The target is the phosphate ABC transporter permease of Gammaproteobacteria.

Target sequence: MIRIEKELTIINKLGLHARAATELVKLATSFSADILVQKDGKSVSANSVLGLMMLEGSQNKQVKVVCEGDDAEAAMEAIEALFSARFNEDE

Starting antibody Fv, with heavy (HC) and light (LC) chains each numbered sequentially: VH: QVQLVQSGAEVKKPGASVKVSCKGSGYDFSEGSIHWVRQAPGQRLEWIGEILLAPRVKKYNQKFKGRVTLTVDISASTAYMELSSLRSEDTAVYYCARALFTYDFDGIDIWGQGTLVTVSS VL: DVVMTQSPLSLPVTPGEPASISCRSSQSLLSILGTNKLNWYLQKPGQSPQLLIYGASNRYSGVPDRFSGSGSGTDFTLKISRVEAEDVGVYYCMQYYDTPYTFGQGTKVEIK

The predicted pose of the binder on its target:
Amino acid sequence: MIRIEKELTIINKLGLHARAATELVKLATSFSADILVQKDGKSVSANSVLGLMMLEGSQNKQVKVVCEGDDAEAAMEAIEALFSARFNEDE
Amino acid sequence: QVQLVQSGAEVKKPGASVKVSCKGSGYDFSEGSIHWVRQAPGQRLEWIGEILLAPRVKKYNQKFKGRVTLTVDISASTAYMELSSLRSEDTAVYYCARALFTYDFDGIDIWGQGTLVTVSS
Amino acid sequence: DVVMTQSPLSLPVTPGEPASISCRSSQSLLSILGTNKLNWYLQKPGQSPQLLIYGASNRYSGVPDRFSGSGSGTDFTLKISRVEAEDVGVYYCMQYYDTPYTFGQGTKVEIK
């Protein structure tokens, strides 16, 4: 069992809105690890688009991502890459 | 109807290899993972490994490390388990099983019918 | 490896009466999401396993409500409120918290 936690910054202009949350959910569900996203005392599963949007993650805000499972390292690397790529948005 | 259909029974000599196929239908085969589990006569179920279908990550029970290879052909909706250097104690029914990881459900839900592999001289 | 221990291993039952099967893990199966990574399966004679309960307590689609699961952490229970003839077979608990994923020894339920 592997557990990895990182704080990641939301850098896309629109933040963690419906399309960005959907991209994260699609990515997260390709891993067997449990993935939790936390902000401002709220914790939500990365399998829930509505949960992710309720975090109200705007540009330049940070979230804490927790991955737990045997593929937690691969899951975290993929999530970091998605954040760094601005959820595949131009800005 | 979601189904996993496995290839037929095999009889092998010690030292040979066997490759069992597992064809999925009735769902998007590219989602989730395929597990392989075996059951020797009168014994408990034993997990062999798992292949995640995207991003194509493989996990193996260390007991089988070096002897088992898991592969998949997404276009044919078919997963494969190859077990090499067979021994008599590898005689078992081999199952494939699907797992999904969705908001509402997490786990192995659908099993194939099983494939008897008999290893004898 | 996480060791899964079931009891009893053999459970002869009278039809219509309740049955209870215990499963204990060598470590907690409670995830960071607050879910227990513990499933229950029934293997009827001559068949592949079928899922009964997932996440310790959730009945899978199509499973009769006489089946219920409970427990958290290391101690789990499957209950059958009124055993029917079709319930015979071997019941397994399975942990999927940590690899290798492991099963209990099985509990053979049969009509006496």

All structures and effects on binding described here are computed predictions, and none has been measured.

## Mutant 1: LC S31D/Y101F

In the starting design, the first parent, LC S31 grazes target D34 and E68, and LC Y101 grazes target S32. LC S31D/Y101F gives a large predicted loss and is dropped. The mutant cannot be placed reliably on the target, so its contacts are unknown. Repulsion between the new aspartate and the target's acids is plausible, but neither edit is isolated.

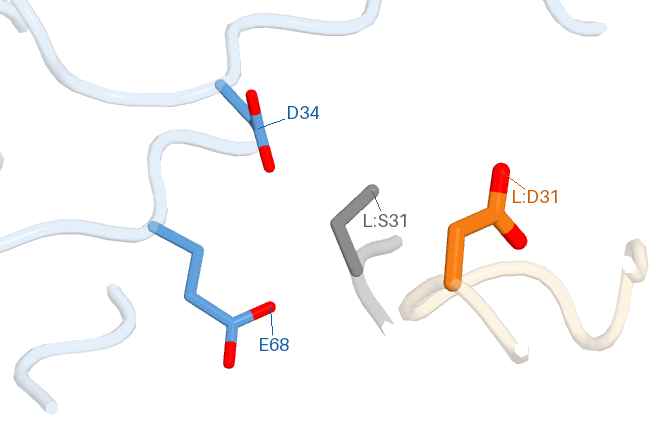
LC S31D near target D34 and E68, with the old side chain gray, the new one orange and target residues blue. Dashes in these pictures mark polar contacts in a single prediction; a bond that most other predictions lack is treated as absent in the text.

## Mutant 2: HC Y103E/I108V

Both edits lie in CDR-H3, where HC Y103 rests against target S48 and HC I108 makes no lasting contact. A large predicted gain makes this mutant the parent. HC E103 touches target N47 and S48 and hydrogen-bonds to the latter. Elsewhere, HC L52 reaches target D71, HC K59 forms a salt bridge with it, and HC F101 meets target T29. Glutamate probably suits the polar target loop, although the valine may contribute.

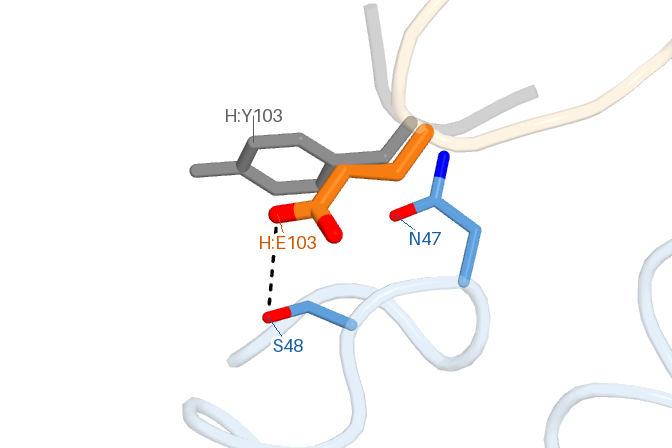
HC Y103E beside target N47 and S48.

## Mutant 3: LC Y96Q

LC Y96, in CDR-L3, has no persistent contact with the target. Replacing it with glutamine brings a predicted gain, and the edit is carried forward. The glutamine makes no stable contact either, so the contacts do not explain the result.

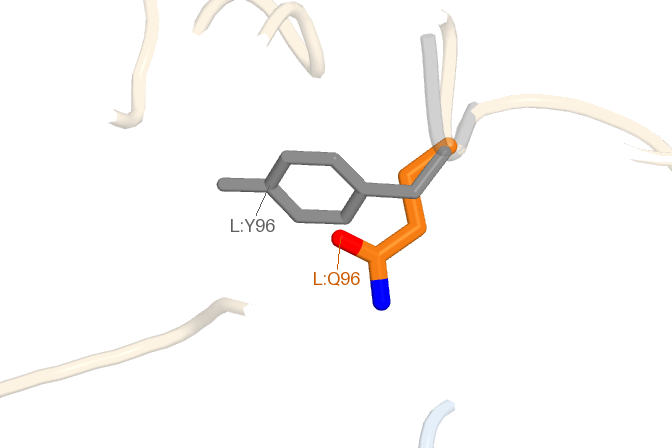
LC Y96Q, with no target residue close enough to draw.

## Mutant 4: HC E50D/LC S31V

HC E50 in CDR-H2 brushes target S32, and LC S31 in CDR-L1 brushes target D34. The paired edits produce a predicted loss, and the parent stays. HC D50 holds no contact, LC V31 lies against target D34, and HC K59 packs less closely with target D71. Either shortening the acid or placing a nonpolar group beside a charge could be responsible.

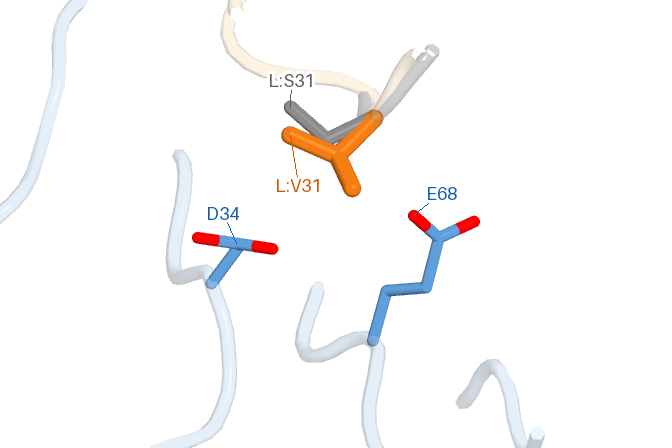
LC S31V near target D34 and E68.

## Mutant 5: HC V57I/D106N

HC V57 lightly touches target F31, D71 and A74, while HC D106 sits near the like charge of target D34. The result is a predicted gain, and both edits enter the parent. HC I57 settles against target F31, and HC N106 has no lasting contact. Better hydrophobic packing and relief of repulsion are both plausible causes.

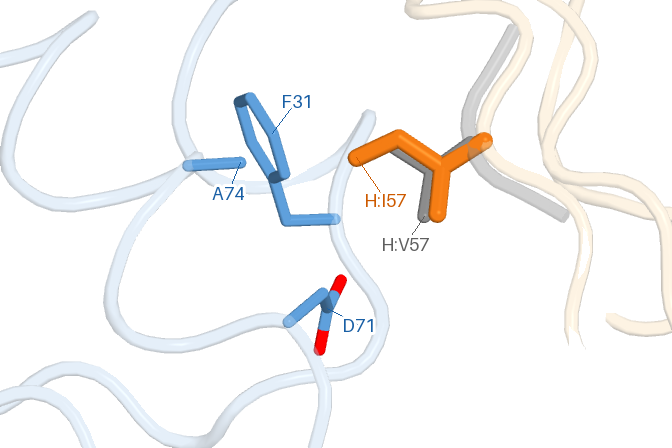
HC V57I with target F31, D71 and A74.

## Mutant 6: LC I32D/Y101R

LC I32 covers target strand residues D34, V66 and E68, and LC Y101 skims target S32. This mutant shows a predicted loss and is set aside. Salt bridges form from LC D32 to target R3 and from LC R101 to target D70, but the one between HC K59 and target D71 disappears. LC D32 also gives up the isoleucine's packing and sits near acidic target E68. These costs may outweigh the new charge pairs.

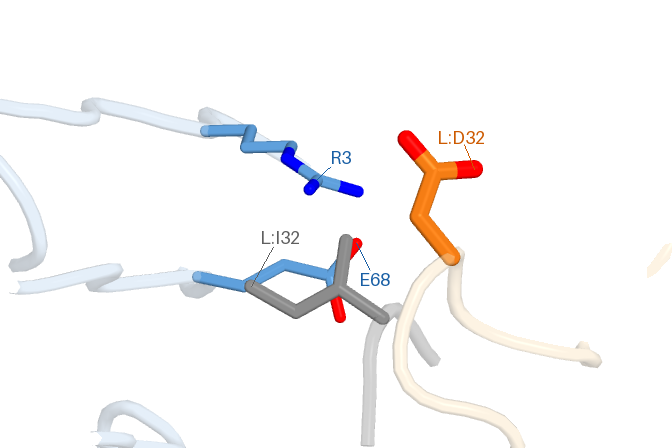
LC I32D near target R3 and E68, with the old binder laid onto the new pose.

## Mutant 7: HC F101S

The ring of HC F101, in CDR-H3, lies across target T29, F31 and S32. Serine here causes a predicted loss and is not kept. It retains only a glancing contact with target T29, suggesting that this patch, where a helix runs into a loop, needs a larger side chain to cover it.

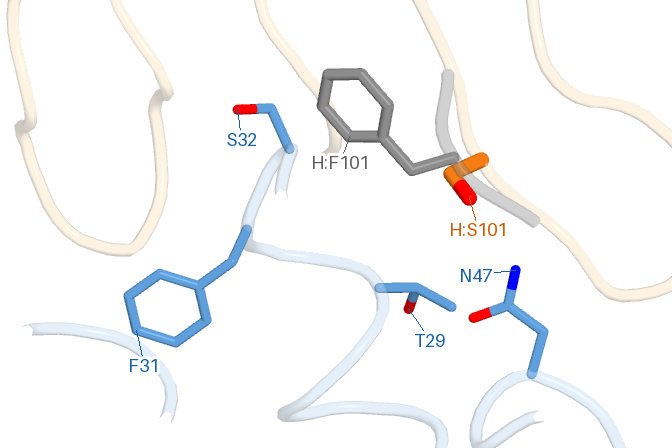
HC F101S with target T29, F31, S32 and N47.

## Mutant 8: LC S31R

LC S31 makes only marginal contact with target D34 and E68. With arginine, predicted binding is essentially unchanged, and the parent is retained. LC R31 forms salt bridges with both acids and reaches target M1, but HC K59 loses its bridge to target D71. The changes may offset each other.

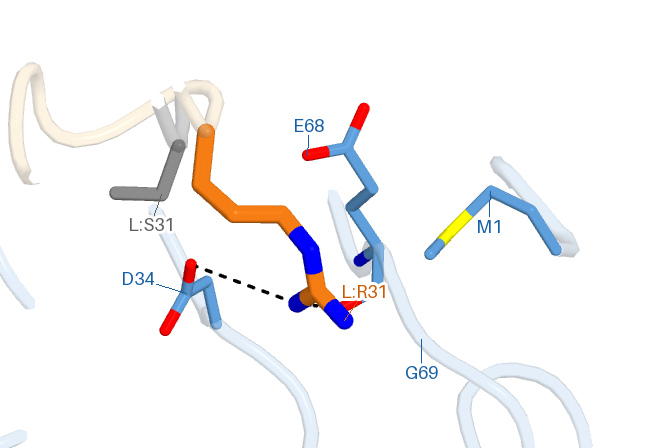
LC S31R among target M1, D34, E68 and G69.

## Mutant 9: HC P55S/F101R

HC P55 rests on target S30 and F31, and HC F101 on target T29, F31 and S32. A predicted loss follows, so neither edit is kept. HC S55 still touches target F31 and hydrogen-bonds to the backbone of target S30. HC R101 bonds to the backbone of target S32 and A33 and pairs with target D34, but leaves target F31. The HC K59 salt bridge is also lost. The added polar bonds apparently fail to make up for what is given up.

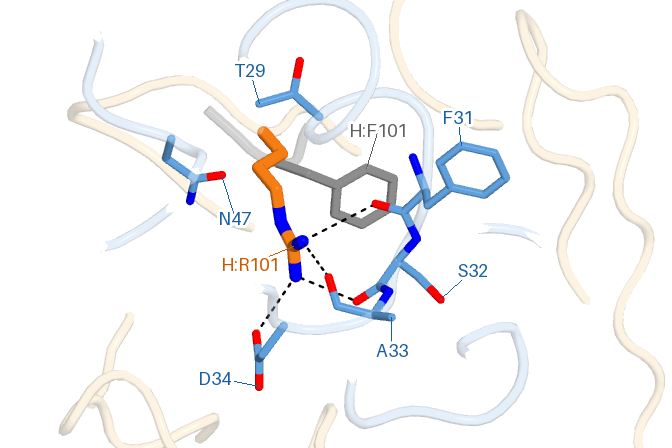
HC F101R with target T29, F31, S32, A33, D34 and N47.

## Mutant 10: LC S31K

Lysine replaces LC S31 at the edge of target D34 and E68. The predicted effect is neutral, and serine stays. LC K31 contacts target M1, D34 and E68 and hydrogen-bonds to the backbone of the last. As with arginine, the bridge from HC K59 to target D71 is lost, which may cancel any benefit.

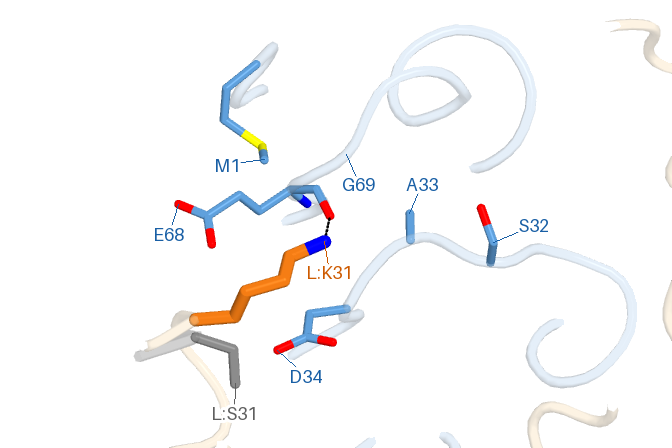
LC S31K with nearby target residues, including M1, D34 and E68.

## Mutant 11: HC L52T

HC L52, in CDR-H2, presses against target F31. Changing it to threonine gives a large predicted loss, and the parent stands. HC T52 has no lasting contact, HC K59 loses its bridge to target D71, and HC F101 no longer sits against target T29. The longer, nonpolar leucine probably both covers the target's ring and steadies the neighboring contacts.

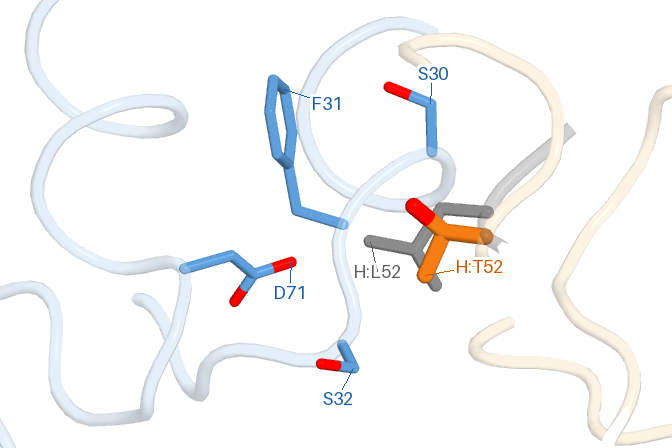
HC L52T near target S30, F31, S32 and D71.

## Mutant 12: LC Y97K

LC Y97, in CDR-L3, lies against target M1. Lysine yields neither a predicted gain nor a loss and is not adopted. It keeps the same contact, perhaps because its aliphatic stem can stand in for the ring.

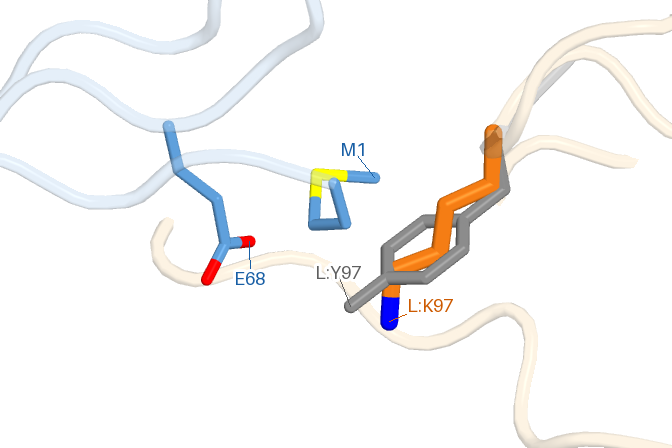
LC Y97K beside target M1 and E68.

## Mutant 13: HC T102E/LC Y101W

HC T102 grazes target T29 and N47, and LC Y101 grazes target S32. Together the edits lead to a predicted loss and are dropped. HC E102 remains peripheral, LC W101 has no stable contact, and HC F101 gains a backbone hydrogen bond to target N47. These contacts offer no clear explanation.

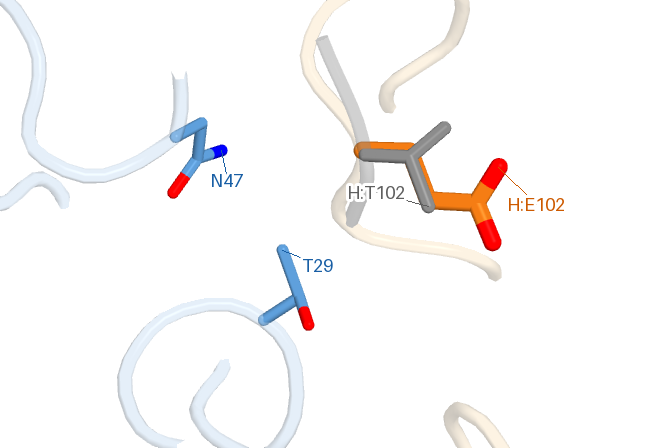
HC T102E near target T29 and N47.

## Mutant 14: HC F101Q/LC T99R

HC F101 covers target T29, F31 and S32, while LC T99 hydrogen-bonds to target D70 through both backbone and side chain. The predicted loss is large, leaving the parent in place. HC Q101 only skims the target, and LC R99 trades the hydrogen bonds for a salt bridge to target D70. HC P55 and I57 lose their packing with target F31, and HC K59 its hydrogen bond to target S32. Disruption around this target loop is a likely cause, with each edit's share unknown.

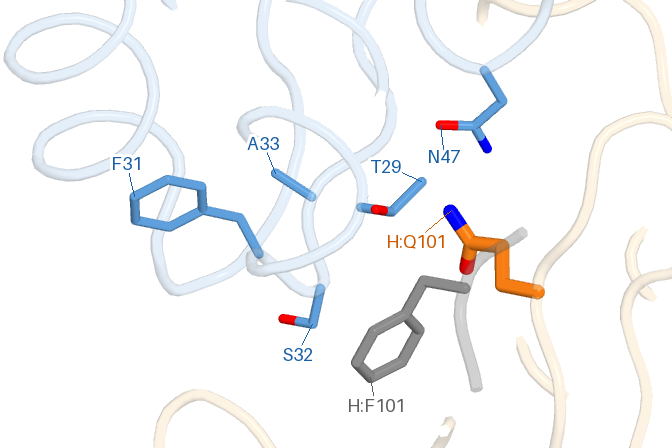
HC F101Q with target T29, F31, S32, A33 and N47.

## Mutant 15: HC L52D/T102G

HC L52 contacts target F31, and HC T102 just reaches target T29 and N47. This pair is discarded after a large predicted loss. HC D52 gives up the ring contact and brings a negative charge near target D71, whose bridge to HC K59 breaks. HC G102 keeps faint contacts. Mutant 11 suggests that removing the leucine matters most, although glycine could also loosen CDR-H3.

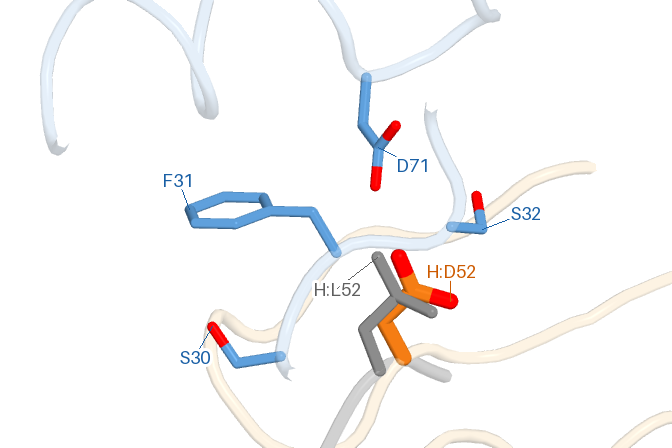
HC L52D near target S30, F31, S32 and D71.

## Mutant 16: HC N106D/LC Y97W

HC N106 has no persistent contact, and LC Y97 touches target M1. The edits leave predicted binding about level, and the parent is kept. LC W97 preserves the methionine contact, while HC D106 again sits near target D34. This hints that HC V57I mattered more in mutant 5, unless the tryptophan masks a cost of the restored charge.

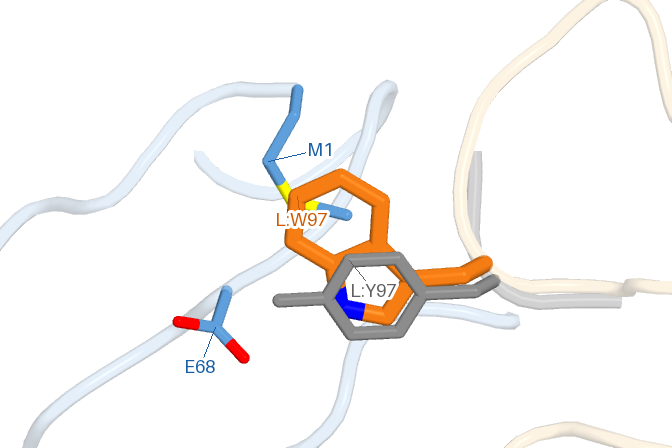
LC Y97W beside target M1 and E68.

## The best design

Mutant 5 is the best design overall. It carries HC V57I/Y103E/D106N/I108V and LC Y96Q, with a confidently modelled interface and a large predicted gain over the start.

Final sequence: VH: QVQLVQSGAEVKKPGASVKVSCKGSGYDFSEGSIHWVRQAPGQRLEWIGEILLAPRIKKYNQKFKGRVTLTVDISASTAYMELSSLRSEDTAVYYCARALFTEDFNGVDIWGQGTLVTVSS VL: DVVMTQSPLSLPVTPGEPASISCRSSQSLLSILGTNKLNWYLQKPGQSPQLLIYGASNRYSGVPDRFSGSGSGTDFTLKISRVEAEDVGVYYCMQQYDTPYTFGQGTKVEIK

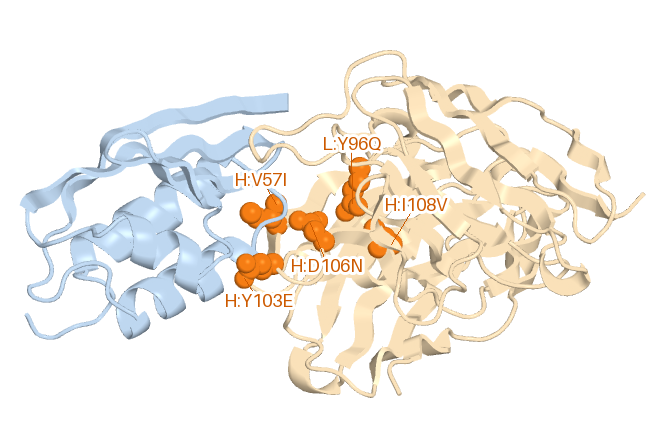
The final complex, with the target pale blue, the binder pale orange and side chains that differ from the start as orange spheres.

## What the target wants from a binder

The predictions favor hydrophobic cover around target F31, supplied by HC L52, P55, I57 and F101. Single edits support the leucine and phenylalanine most directly. Polar partners surround this core: HC E103 for target N47 and S48, HC K59 for target S32 and D71, LC K37 for target D34, and LC T99 for target D70. Nonpolar LC I32 and L33 cover the target's strands, and LC Y97 and D98 meet target M1.

The predictions tolerate lysine or tryptophan at LC 97, and lysine or arginine at LC 31, without rewarding them. They disfavor small or polar replacements for HC L52 and F101. On the weaker evidence of paired edits, they also disfavor acids at LC 31 and 32 and replacement of LC Y101. Extra salt bridges bring no predicted gain when existing contacts, such as the bridge from HC K59 to target D71, are lost in exchange.